Designing an antibody against Transfer Agent

The target is Transfer Agent from Robiginitomaculum sp., or possibly one domain of it: MSTINRPRGETGLCINGKTYALCLTLGALAQIETVLETSSLDDLSARLRQLRAADVLMVLEALLMGGGNPLSEAELQAANIDPAQTASAIAQAFSSAMKDI

The starting antibody Fv, with VH and VL each numbered sequentially, is: VH: EVQLVESGGGLVQPGRSLRLSCAASGFTFDDDSMHWVRQAPGKGLEWVSGISGSGLFTDYADSVKGRFTISRDNAKNSLYLQMNSLRAEDTALYYCAKEKITRGPHYKEKFYWGQGTLVTVSS VL: DIQMTQSPSSLSASVGDRVTITCRASQSIRKNLNWFQHKPGKAPKLLIYGASNLQSGVPSRFSGSGSGTDFTLTISSLQPEDFATYYCQQRYFLIGLTFGQGTKLEIK

All structures and binding changes here are computer predictions, not laboratory measurements.

We begin by changing VH glutamate 99 to threonine. The glutamate packs against the target's Arg49 and forms a salt bridge with it. On this replacement, predicted binding suffers, and the starting design remains the running best. The mutant has no reliable pose, perhaps because short, neutral threonine cannot pair with the arginine.

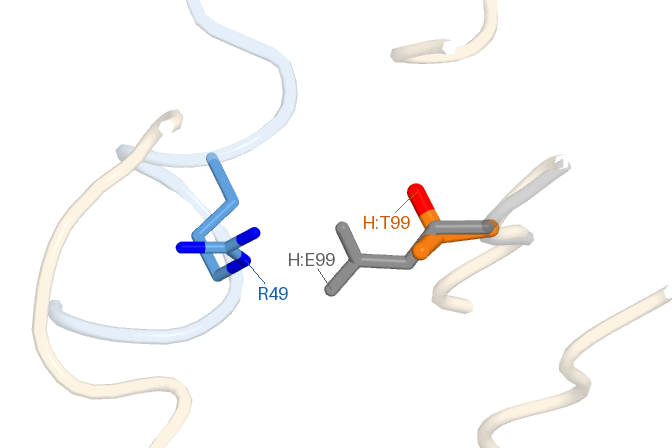
VH glutamate 99 (gray) to threonine (orange), overlaid on the earlier pose beside target Arg49 (blue). Each close-up shows one of several predicted models, with close polar atoms joined by dashes; the text goes by what most predictions agree on, which may be fewer bonds.

Next comes VL leucine 94 to isoleucine. The leucine lies against target Leu48, Ile90 and Ala91, and its backbone hydrogen-bonds to Arg49. Against the running best, the mutant likely loses on predicted binding. Its placement is uncertain. Both residues are hydrophobic, so the trouble may be shape: isoleucine branches closer to the backbone.

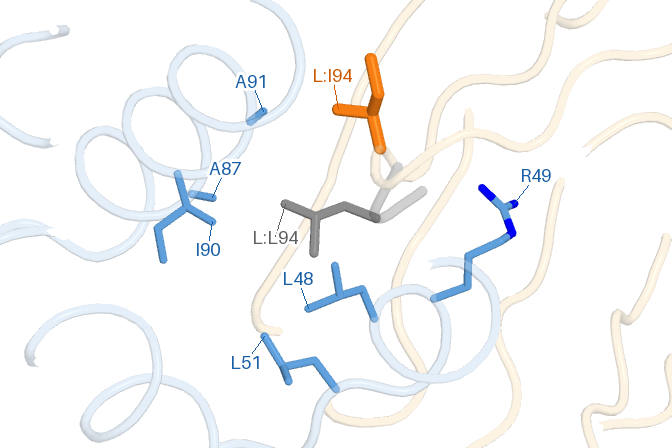
VL leucine 94 to isoleucine, overlaid on the earlier pose near target Leu48, Arg49, Ile90 and Ala91.

Consider VH leucine 56 to isoleucine, where the leucine touches target Ala53 and Val56. Predicted affinity is raised, and this mutant becomes the running best. Isoleucine keeps only the Ala53 contact, but VH Arg103 gains a salt bridge with target Asp43, a hydrogen bond to the Glu37 backbone and packing on Ala46. The benefit may therefore be indirect, with a differently shaped hydrophobic residue letting the antibody settle better.

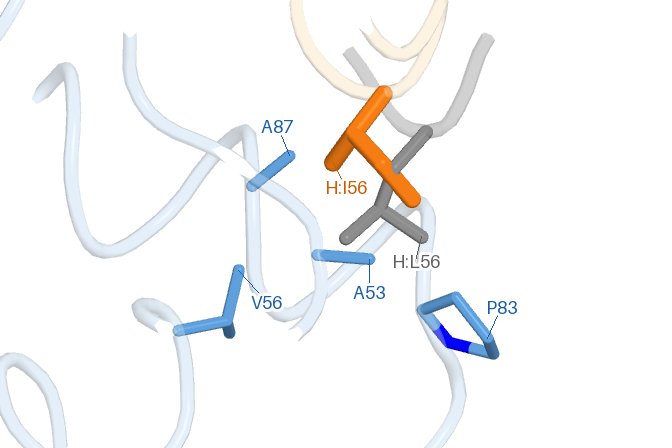
VH leucine 56 to isoleucine, with target Ala53 and Val56.

Now we change VL arginine 30 to tyrosine. The arginine rests on target Leu41 and Asp42, forming a salt bridge with the latter. With tyrosine in place, predicted binding falls. The ring meets target Leu41 and Ile101, and the pose shifts: VH Glu109 takes over from VH Glu99 in pairing with target Arg49, while VH Asp31 pairs with target Arg52. These gains apparently do not repay the losses, including the charge pair at Asp42.

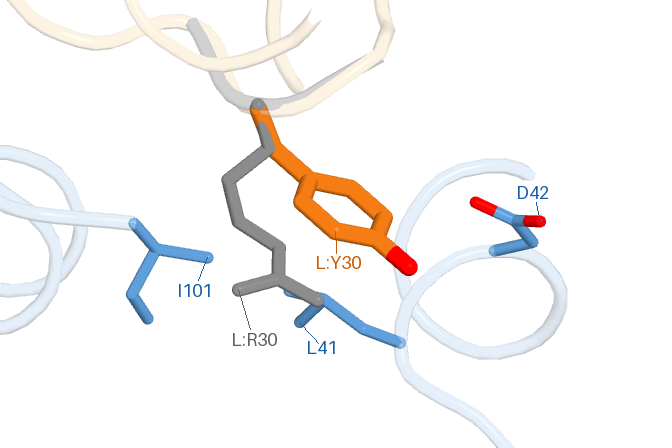
VL arginine 30 to tyrosine, with the old binder overlaid on the new pose near target Leu41, Asp42 and Ile101.

VL arginine 91 to asparagine alters a residue that packs against target Arg49 despite their like charges. Here, modelled binding suffers. Asparagine only grazes target Ser45 and Arg49, and VH Ser33 and Arg103 lose hydrogen bonds to the target's backbone. The arginine's long side chain probably supplies packing that a short one cannot.

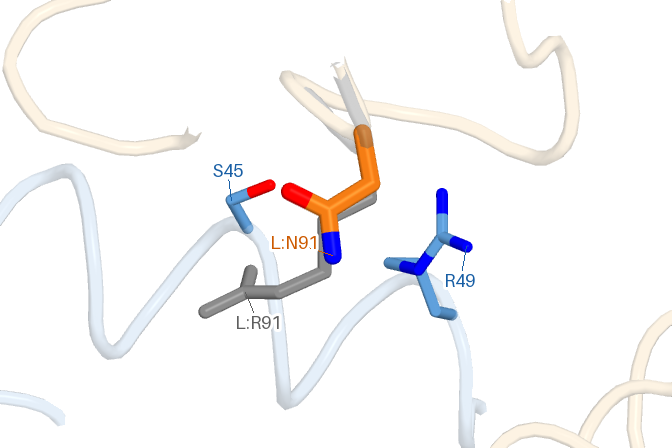
VL arginine 91 to asparagine, with target Ser45 and Arg49.

Take VL phenylalanine 93 to valine. The ring sits among target Leu44, Ser45, Leu48, Phe94 and Met98, and the residue's backbone hydrogen-bonds to Ser45. Against the running best, valine is predicted to lose by a wide margin. No dependable pose emerges. Valine is presumably too small to cover this broad hydrophobic patch.

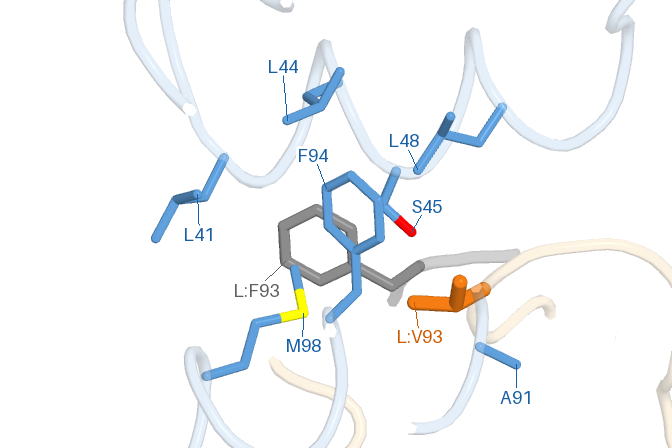
VL phenylalanine 93 to valine, with target Leu44, Ser45, Leu48, Phe94 and Met98.

Consider VL asparagine 32 to serine, where the asparagine hydrogen-bonds to target Asp42. Computed affinity is lowered. Serine bonds to target Ser45 instead, while VH Phe57 loses target Ile90, and VH Ile101 and Arg103 lose hydrogen bonds. The shorter side chain may find its new partner at the expense of the fit elsewhere.

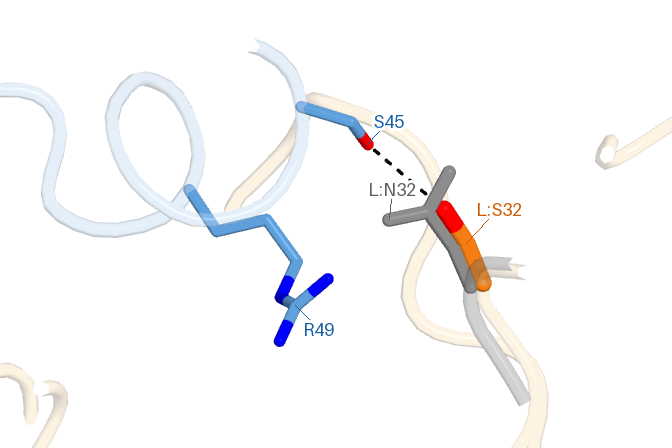
VL asparagine 32 to serine, with the old binder overlaid on the new pose near target Ser45 and Arg49.

We return to VH position 56, changing isoleucine 56 to threonine. The isoleucine touches target Ala53. With threonine in place, predicted binding falls sharply, and the complex cannot be modelled with confidence. Threonine branches like isoleucine but is smaller and polar, which suggests that this site needs hydrophobic bulk as well as shape.

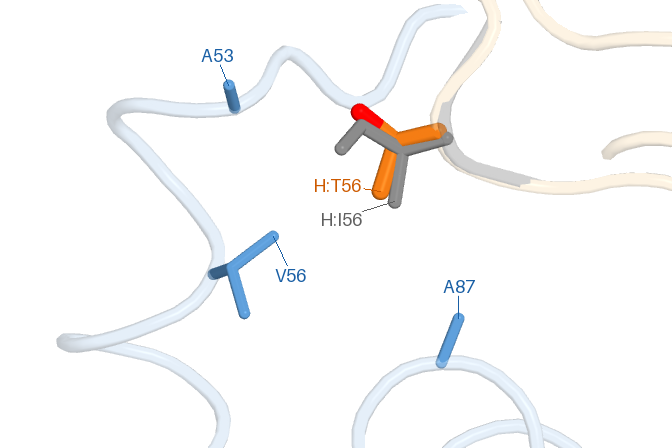
VH isoleucine 56 to threonine, overlaid on the earlier pose near target Ala53, Val56 and Ala87.

The next replacement is VL tyrosine 92 to leucine. The tyrosine lies against target Ser45 and Met98. On this change, predicted binding suffers badly. There is no trustworthy pose to inspect, but leucine may lack the reach and flat face that let a ring rest against methionine.

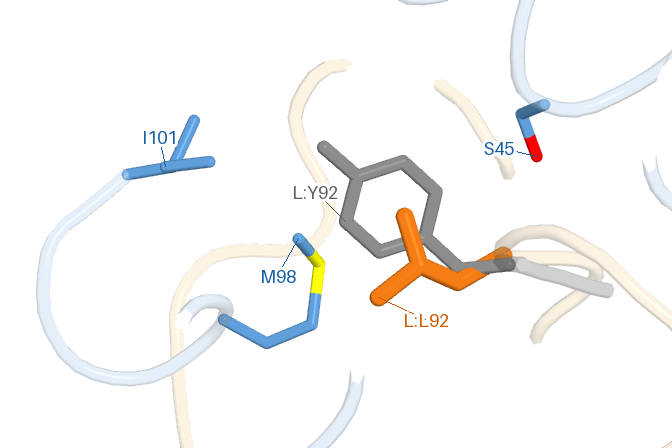
VL tyrosine 92 to leucine, overlaid on the earlier pose near target Ser45 and Met98.

VH phenylalanine 57 to threonine alters a residue nestled against target Leu51, Val56, Ala87 and Ile90. Against the running best, the mutant likely loses heavily on predicted binding. Its position on the target is unresolved. A small polar residue would be expected to leave this nonpolar surface poorly covered.

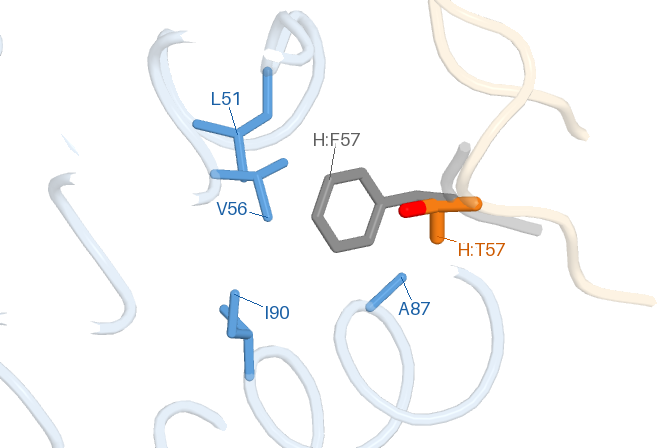
VH phenylalanine 57 to threonine, with target Leu51, Val56, Ala87 and Ile90.

Consider VL arginine 91 to aspartate, which puts a negative charge where the arginine packs on target Arg49. Predicted affinity is greatly lowered, with no convincing pose. An opposite charge is evidently not enough. As with asparagine, lost length may matter, although that alone does not explain why aspartate fares worse.

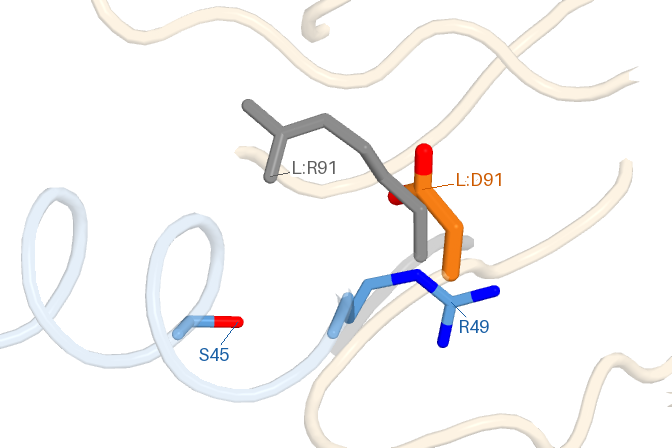
VL arginine 91 to aspartate, with target Ser45 and Arg49.

Now take VL arginine 30 to glutamine, again replacing the residue that touches target Leu41 and pairs with Asp42. With glutamine in place, computed binding falls steeply, and the pose is unreliable. Both replacements here remove the positive charge, pointing to the salt bridge as valuable. Tyrosine's packing may have softened its loss.

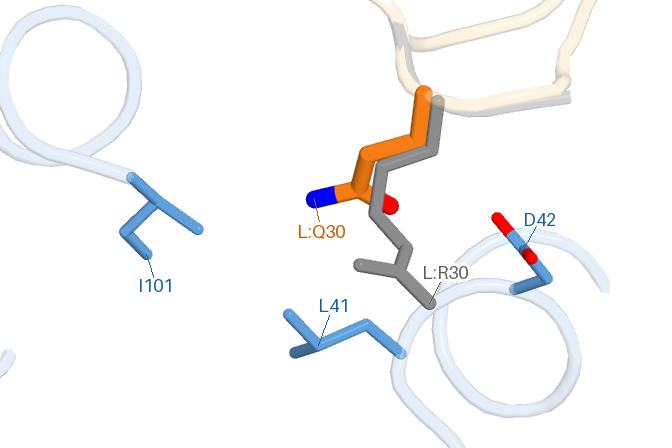
VL arginine 30 to glutamine, overlaid on the earlier pose near target Leu41 and Asp42.

VL glycine 96 to arginine adds a side chain where the backbone hydrogen-bonds to target Arg49. In this case, predicted binding suffers. The arginine makes only glancing contact with Arg49. VL Phe93 trades target Ser45 and Leu48 for Ser95, and VL Asn32 loses its bond to target Asp42. The added bulk may disturb a loop that relies on glycine's flexibility.

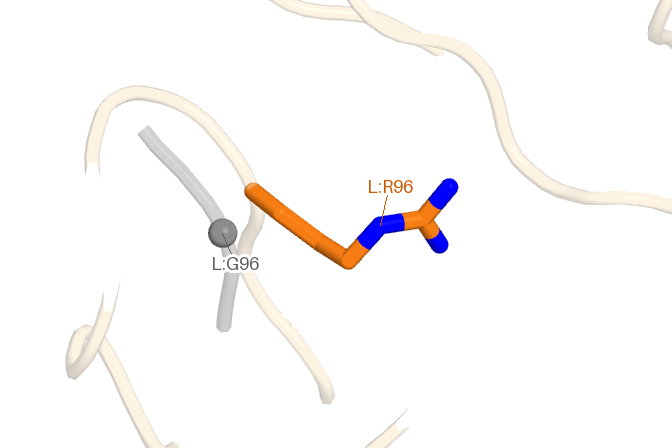
VL glycine 96 to arginine, with no target residue close enough to be drawn.

Next is VH serine 52 to arginine. The serine just brushes target Leu51. Against the running best, arginine is predicted to lose by a great deal. No firm pose is found. Crowding, or repulsion from the target's nearby arginines, could be responsible.

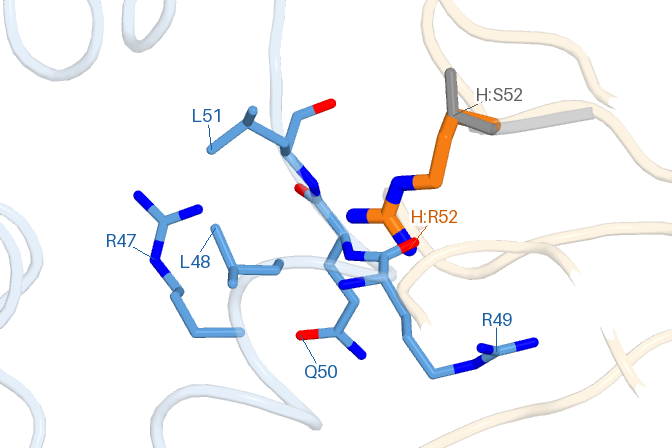
VH serine 52 to arginine, overlaid on the earlier pose near target Arg47, Arg49 and Leu51.

Consider VH serine 54 to glutamate, where the serine only skims target Leu51, Arg52 and Ala53. Predicted affinity is greatly raised, and the mutant becomes the running best. Glutamate packs against Arg52 and hydrogen-bonds to the Ala53 backbone. VH Ser52 and Gly53 now engage target Arg49, and VH Ile56 reaches target Leu51. A longer, acidic residue seems to suit this basic stretch and draw its loop in. That apparently outweighs the loss of hydrogen bonds from VH Ser33 and Arg103, and of the VH Glu99 salt bridge.

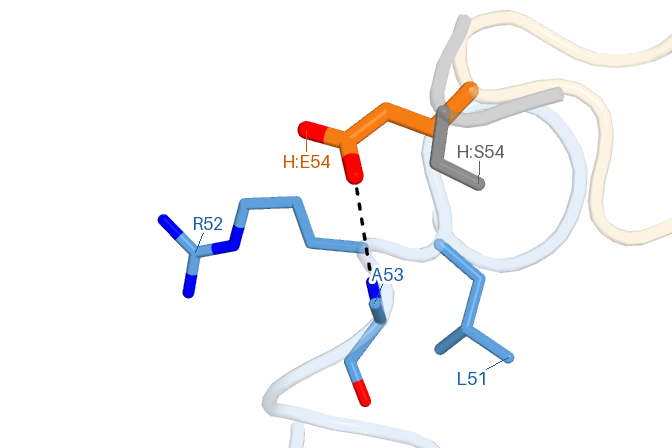
VH serine 54 to glutamate, with target Leu51, Arg52 and Ala53.

The best design overall carries VH leucine 56 to isoleucine and VH serine 54 to glutamate. It has a confidently modelled interface and far better predicted binding than the start. Its sequence is: VH: EVQLVESGGGLVQPGRSLRLSCAASGFTFDDDSMHWVRQAPGKGLEWVSGISGEGIFTDYADSVKGRFTISRDNAKNSLYLQMNSLRAEDTALYYCAKEKITRGPHYKEKFYWGQGTLVTVSS VL: DIQMTQSPSSLSASVGDRVTITCRASQSIRKNLNWFQHKPGKAPKLLIYGASNLQSGVPSRFSGSGSGTDFTLTISSLQPEDFATYYCQQRYFLIGLTFGQGTKLEIK

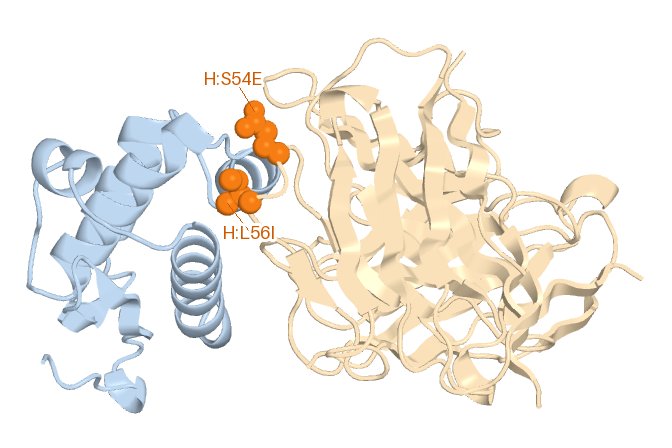
The final complex, with the target pale blue, the binder pale orange and the changed side chains as orange spheres.

For this target, the predictions favor large nonpolar side chains on its hydrophobic patches: VL Phe93 against target Leu44, Leu48, Phe94 and Met98, VL Leu94 against Leu48 and Ala91, VH Phe57 against Leu51 and Ile90, and VH Ile56 against Ala53 and Val56. Target Arg49 is a hub, held by backbone hydrogen bonds from VH Gly53 and VL Phe93 and Leu94, and flanked by the long VL Arg91. Positive charges at VL 30 and VH 103 meet target Asp42 and Asp43, while glutamate at VH 54 suits the loop around target Arg52.

The predictions argue against shrinking the aromatic residues, shortening VL Arg91, neutralizing VL Arg30, making VH 56 polar, or putting arginine at VH 52 or VL 96. They also favor keeping VH Glu99 and VL Asn32 and Tyr92, though these were tested only before the interface rearranged. Even modest changes of shape need checking, since leucine to isoleucine is predicted to help at VH 56 and hurt at VL 94.